Side-chain changes in a minibinder against a Planifilum MarR regulator

The site on this MarR-family DNA-binding transcriptional regulator from Planifilum posed a mixed chemical problem: greasy side chains lay among histidines and charged residues. A binder had to cover nonpolar surface without stripping water from polar groups and leaving them unpaired.

Target sequence: MNSRLAAIQEFESTLRVVFRSIHKDLSDLLGDQMTMAEYHVLKILHRDGSLRITDLAHDLGVSLSHVTNVTDRLEDKGWVVRRRSERDRRSVELHITEAGRKRMDQLLREKEKYFQEKLSSLPTETIHTLNDLLKRLI

Starting 85-residue minibinder: SRARRRRRVKKDAVEYYTLGEGLLNRAEELAEDDPERRREIRRLKRRIRRNKRIVEAMPGGVDPDENADLLDLARLVKLIIMLSP

Computed backbone of the complex, before any changes:
Amino acid sequence: MNSRLAAIQEFESTLRVVFRSIHKDLSDLLGDQMTMAEYHVLKILHRDGSLRITDLAHDLGVSLSHVTNVTDRLEDKGWVVRRRSERDRRSVELHITEAGRKRMDQLLREKEKYFQEKLSSLPTETIHTLNDLLKRLI
Amino acid sequence: SRARRRRRVKKDAVEYYTLGEGLLNRAEELAEDDPERRREIRRLKRRIRRNKRIVEAMPGGVDPDENADLLDLARLVKLIIMLSP
């Protein structure tokens, strides 16, 4: 039996299992309170503070109607507000609210804690080695 | 219930495929000077669209255990979005 081929096949299988495990755990983090589309929009607004709705649709690569539906839900939750641009009053801007920022900050802290716990059995030196090895696959 | 879970899995997968196509639309724009990369992106977009149609056509929802390989591409999109800075 070719031990190198067997090891490569095991690596592929291990990567798939780890990938599916992290996906499940991150899905549980979002729970029922936020869809992936809502998370994606809120993350961009959290980074930028505000953005024209047409620029957001372009940045996401999706239709304006998709973004409009998502922002309606985020606005209903109190995480985003629409405002008319002072520079161009025909233009609608989306602004993250204090509540939206707090919600995203909480999610980012929960995600950070998740990885700390996921890797908690590994010494720091082992984490460095793992990072170095994974970088060789780029 | 199992039926409710299967319907939610279907709804989520369709959403993830839609978001993935958006990411690839942007990537294609950024690769305008790289014809080989653009061809790879278009190939992946076709796979996303096909998988989305398969999922949409499933009556009663999607069993995540029986369709794990089909759902892996949708799950990858989710991870890309959640892990991006």

All structures and binding effects here came from a computer model's assessment of the interface, and none was measured. Each variant was made from, and compared with, the best binder so far, called the baseline.

The first change was Y16→F in helix 1, where the tyrosine rested against target M36. Predicted affinity fell. The variant could not be placed reliably on the target, and the original contacts did not explain why losing a hydroxyl mattered.

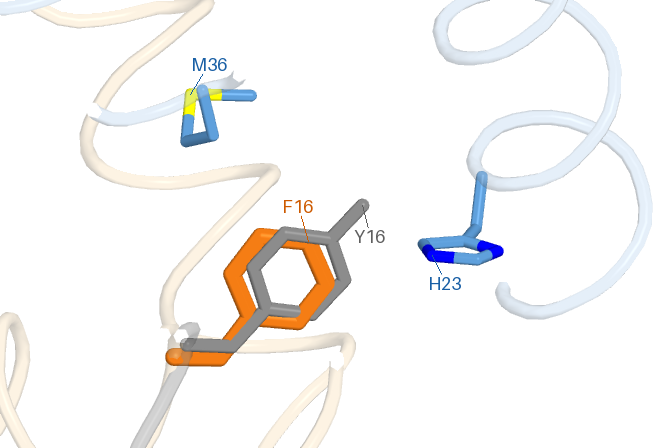
Y16→F beside target H23 and M36, with the old side chain gray, the new one orange and target residues blue. Throughout, dashed lines are the polar contacts of just the one model drawn; a bond that most other predictions lack is treated as absent in the text.

T18→V, also in helix 1, replaced a threonine that only grazed target V62 and H66. Predicted affinity stayed about level. The similarly sized valine grazed the same pair, suggesting that polarity mattered little at this edge.

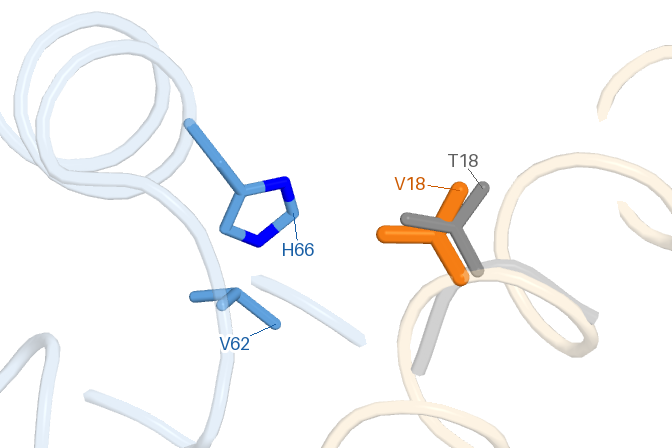
T18→V with target V62 and H66.

Y16→W put a larger ring in place of the tyrosine against target M36. The variant was predicted to bind about as tightly as the baseline. Tryptophan reached target H23 as well as M36, but binder M82 lost contact with target Y39, possibly offsetting the gain.

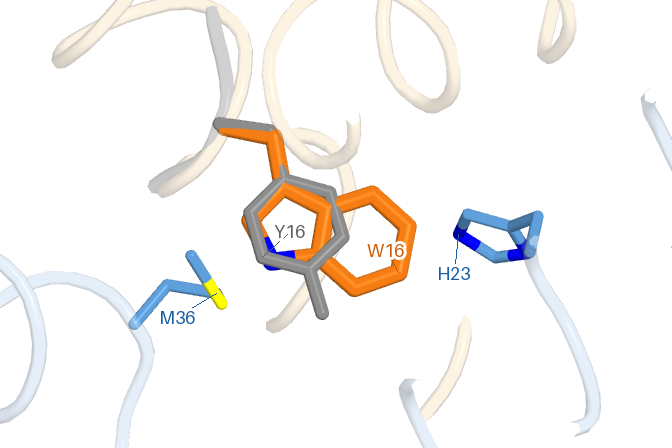
Y16→W with target H23 and M36.

Y16→P and D72→F together removed that tyrosine and a helix 3 aspartate that touched target F19 and formed a salt bridge with target R20. Predicted affinity hardly moved. Proline made no lasting contact, while phenylalanine still met F19. Binder D69 also lost its bridge to R20, and binder E15 gained one to target R73, so losses and gains may have balanced.

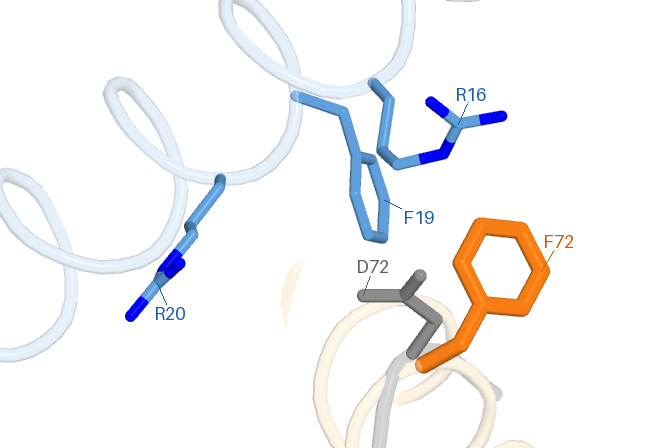
D72→F with target R16, F19 and R20.

D69→Y replaced the other helix 3 aspartate paired with target R20. Predicted binding was essentially unchanged. Tyrosine found no steady partner, binder R26 lost its hydrogen bond to target H58, and binder D72 came off target F19. The D69 salt bridge appeared dispensable.

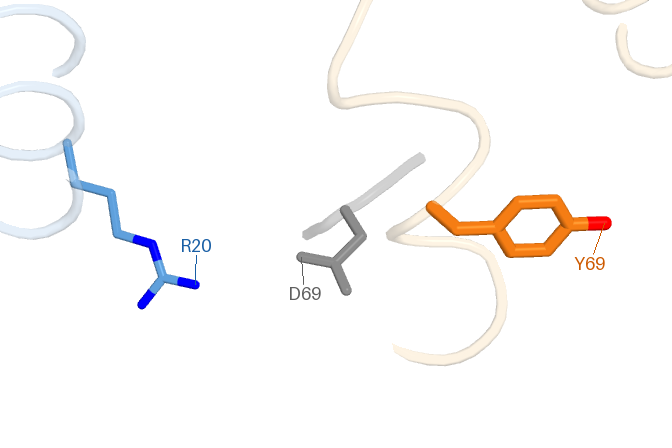
D69→Y with target R20.

L76→K exchanged a helix 3 leucine lying against target F19 for lysine. This variant was predicted to bind more weakly. No dependable bound structure emerged, but pressing a charge into a nonpolar contact plausibly carried a cost in lost hydration.

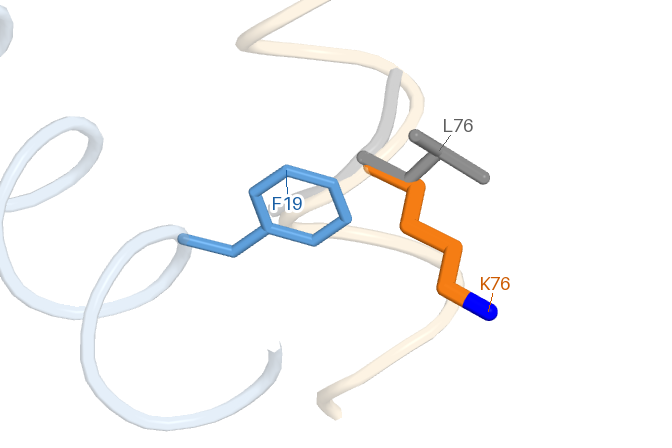
L76→K with target F19.

Y16→W, at the contact with target M36, was next combined with R75→S. That helix 3 arginine lay across target F19 and H23, near the like charge of target R20. Predicted affinity fell sharply, and the binder's placement became uncertain. Since tryptophan alone had been neutral, serine or the combination was implicated. The arginine's long chain probably supplied packing that outweighed any repulsion.

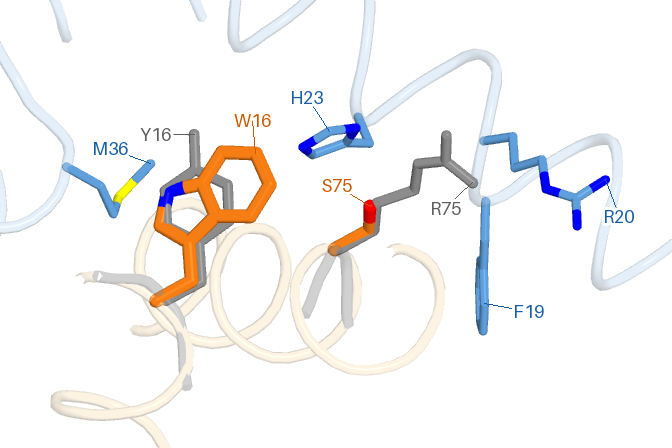
R75→S and Y16→W with target F19, R20, H23 and M36.

A68→Q and K78→R both altered helix 3. The alanine scarcely reached target R20, while the lysine contacted target H23, S27 and M36 and hydrogen-bonded to S27. Predicted affinity rose, and both changes entered the baseline. Glutamine lay against R20 and hydrogen-bonded to it. Arginine kept the lysine's packing and bonded to the target backbone at L26 and S27, as suits a group with several hydrogen-bond donors. Binder R8 also paired with target D32, and binder E15 met M36. This variant could not separate the two changes' contributions.

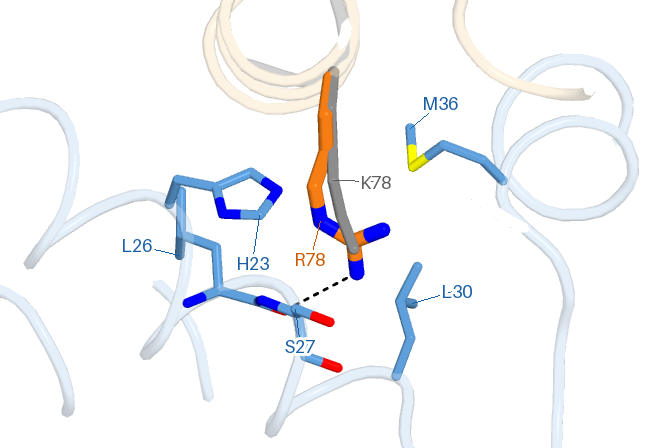
K78→R with target H23, L26, S27, L30 and M36.

G22→H added a side chain where helix 1 skimmed target L60, G61 and V62. The variant was predicted to bind far more weakly. There was no trustworthy complex to inspect, but glycine may have allowed a close approach that left no room for a ring.

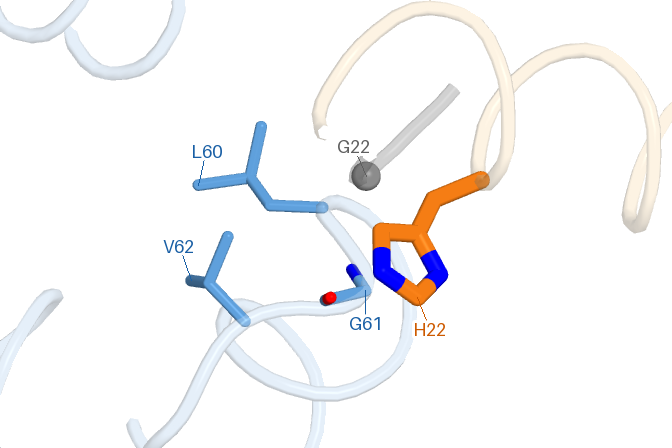
G22→H with target L60, G61 and V62.

Y16→N swapped the tyrosine on target M36 for a small amide. This variant was predicted to bind more tightly and became the baseline. Asparagine only brushed M36. Binder R78 gained a hydrogen bond to target H23, while binder E15 lost its M36 contact and its bond to the target A37 backbone. A ring was evidently unnecessary here, though the contacts did not readily explain why asparagine helped, tryptophan was neutral and phenylalanine hurt.

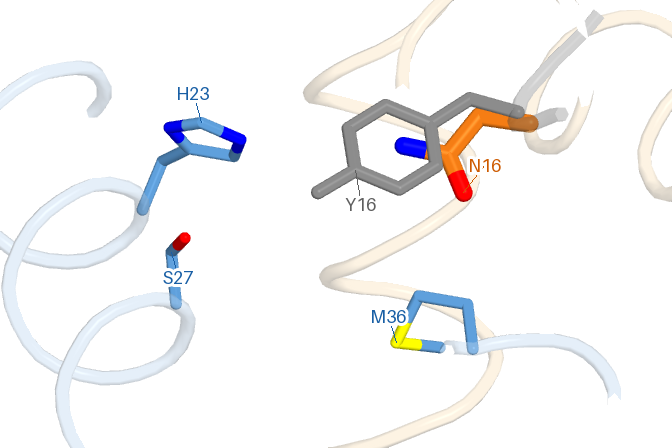
Y16→N with target H23, S27 and M36.

E32→R reversed the charge of a binder loop residue with no persistent target contact. Predicted affinity held steady. Arginine found no partner either, presumably because it was too far away.

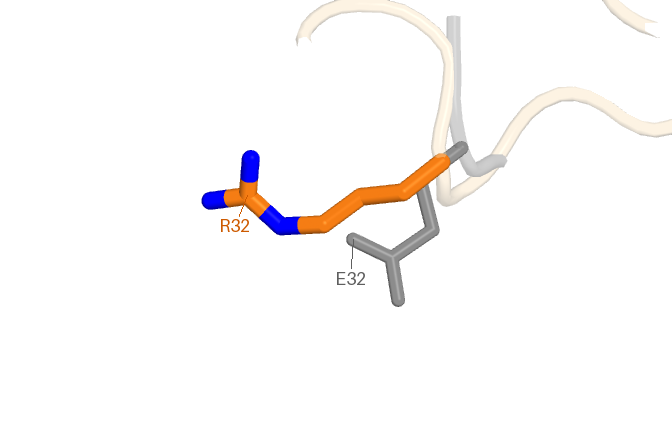
E32→R, with no target residue near enough to draw.

R78→F replaced the arginine that now hydrogen-bonded to target H23 and lay against H23, S27 and M36. Predicted affinity rose, and phenylalanine was carried forward. The ring kept those neighbours and added target L26 and L30, although the hydrogen bond disappeared and binder L83 lost contact with L26. Covering this leucine- and methionine-lined patch was probably worth more than the polar bond.

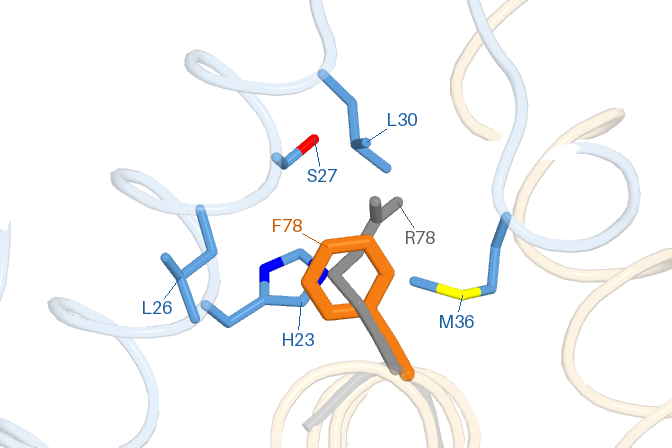
R78→F with target H23, L26, S27, L30 and M36.

R75→Q and F78→H changed both the arginine over target F19 and H23 and the ring in that patch. Weaker binding was predicted. Glutamine retained only H23, while histidine hydrogen-bonded to H23 but no longer reached target L30. Binder D69 lost its bridge to target R20, and binder D72 left F19. Poorer nonpolar coverage was a likely cause, though neither change could be blamed alone.

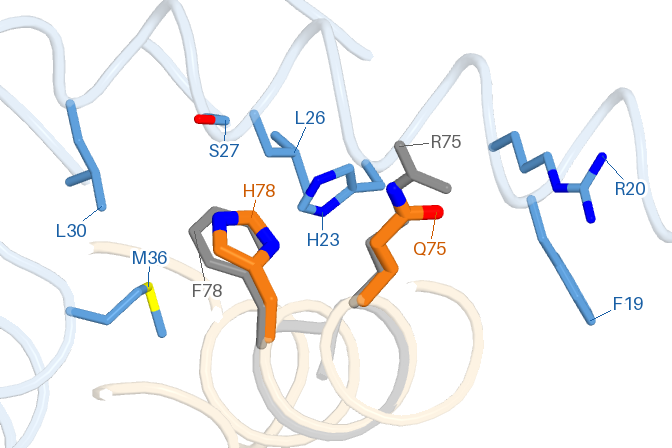
F78→H and R75→Q with target F19, R20, H23, L26, S27, L30 and M36.

K11→R and Q68→A altered a helix 1 lysine without a steady partner and the glutamine resting on target R20. Predicted affinity was much the same. The new arginine stayed unengaged and alanine hardly reached R20, which binder R75 now touched. The glutamine therefore seemed to contribute little in this baseline.

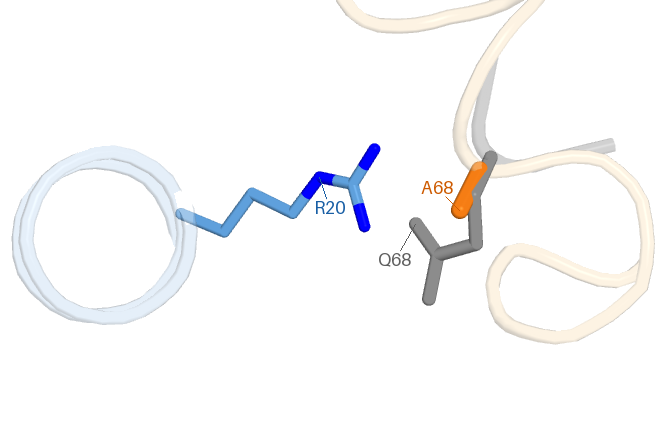
Q68→A with target R20.

Q68→A was then paired with F78→K, replacing the glutamine on target R20 and the ring against target H23, L26, S27, L30 and M36. Predicted affinity fell. Alanine again just grazed R20, and lysine hydrogen-bonded to S27 but missed both leucines. Because the preceding variant had tolerated the alanine, losing phenylalanine was the likelier cause.

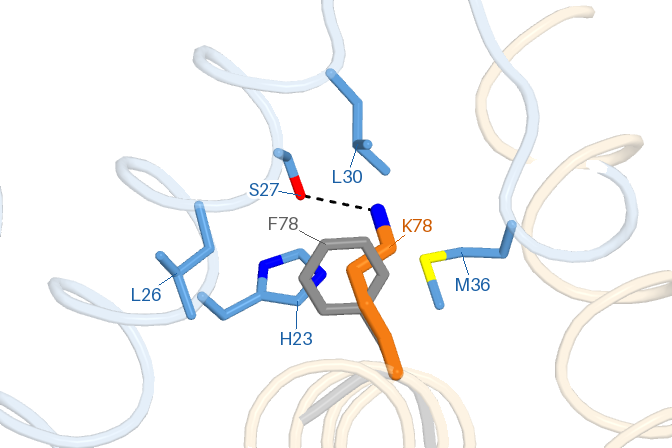
F78→K with target H23, L26, S27, L30 and M36.

D69→T and I81→L changed the aspartate bridged to target R20 and a helix 3 isoleucine against target M36, Y39 and H40. Predicted binding showed no clear shift, so neither was kept. Threonine barely reached R20, and leucine lost Y39 but preserved the other packing and a backbone hydrogen bond to target K43. Those remaining contacts apparently sufficed.

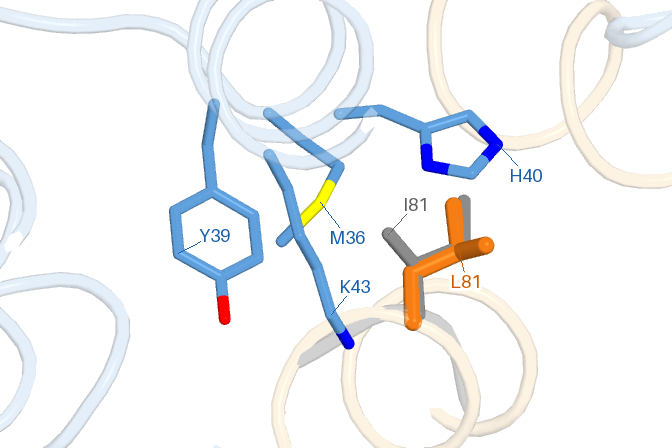
I81→L with target M36, Y39, H40 and K43.

The best design overall carried Y16→N, A68→Q and K78→F, the last by way of arginine. It was predicted to bind far more tightly than the starting binder, with a confidently modelled interface.

Final sequence: SRARRRRRVKKDAVENYTLGEGLLNRAEELAEDDPERRREIRRLKRRIRRNKRIVEAMPGGVDPDENQDLLDLARLVFLIIMLSP

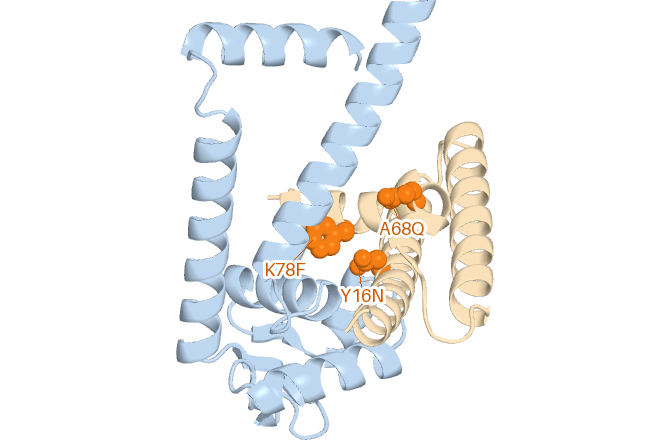
The final complex, with the target pale blue, the binder pale orange and side chains that differ from the start as orange spheres.

For this target, the predictions favored a largely nonpolar face on binder helix 3. Position 78 did best with phenylalanine spanning target H23, L26, S27, L30 and M36. Binder L76, L79 and the long chain of R75 covered target F19, while binder I81, M82 and L83 continued the packing, with leucine apparently acceptable at 81. Around this core, binder R8, E15 and D72 paired with target D32, R73 and R20, and binder N25 and R26 hydrogen-bonded to target G61 and H58, though none of these was changed alone.

Binder position 16 did best as asparagine, and positions 11, 18, 32, 68 and 69 tolerated the substitutions tried. The predictions argued against bulk in place of G22, a positive charge at 76 and phenylalanine at 16. On the less direct evidence of paired changes, they also disfavored shortening R75 or returning 78 to a polar side chain.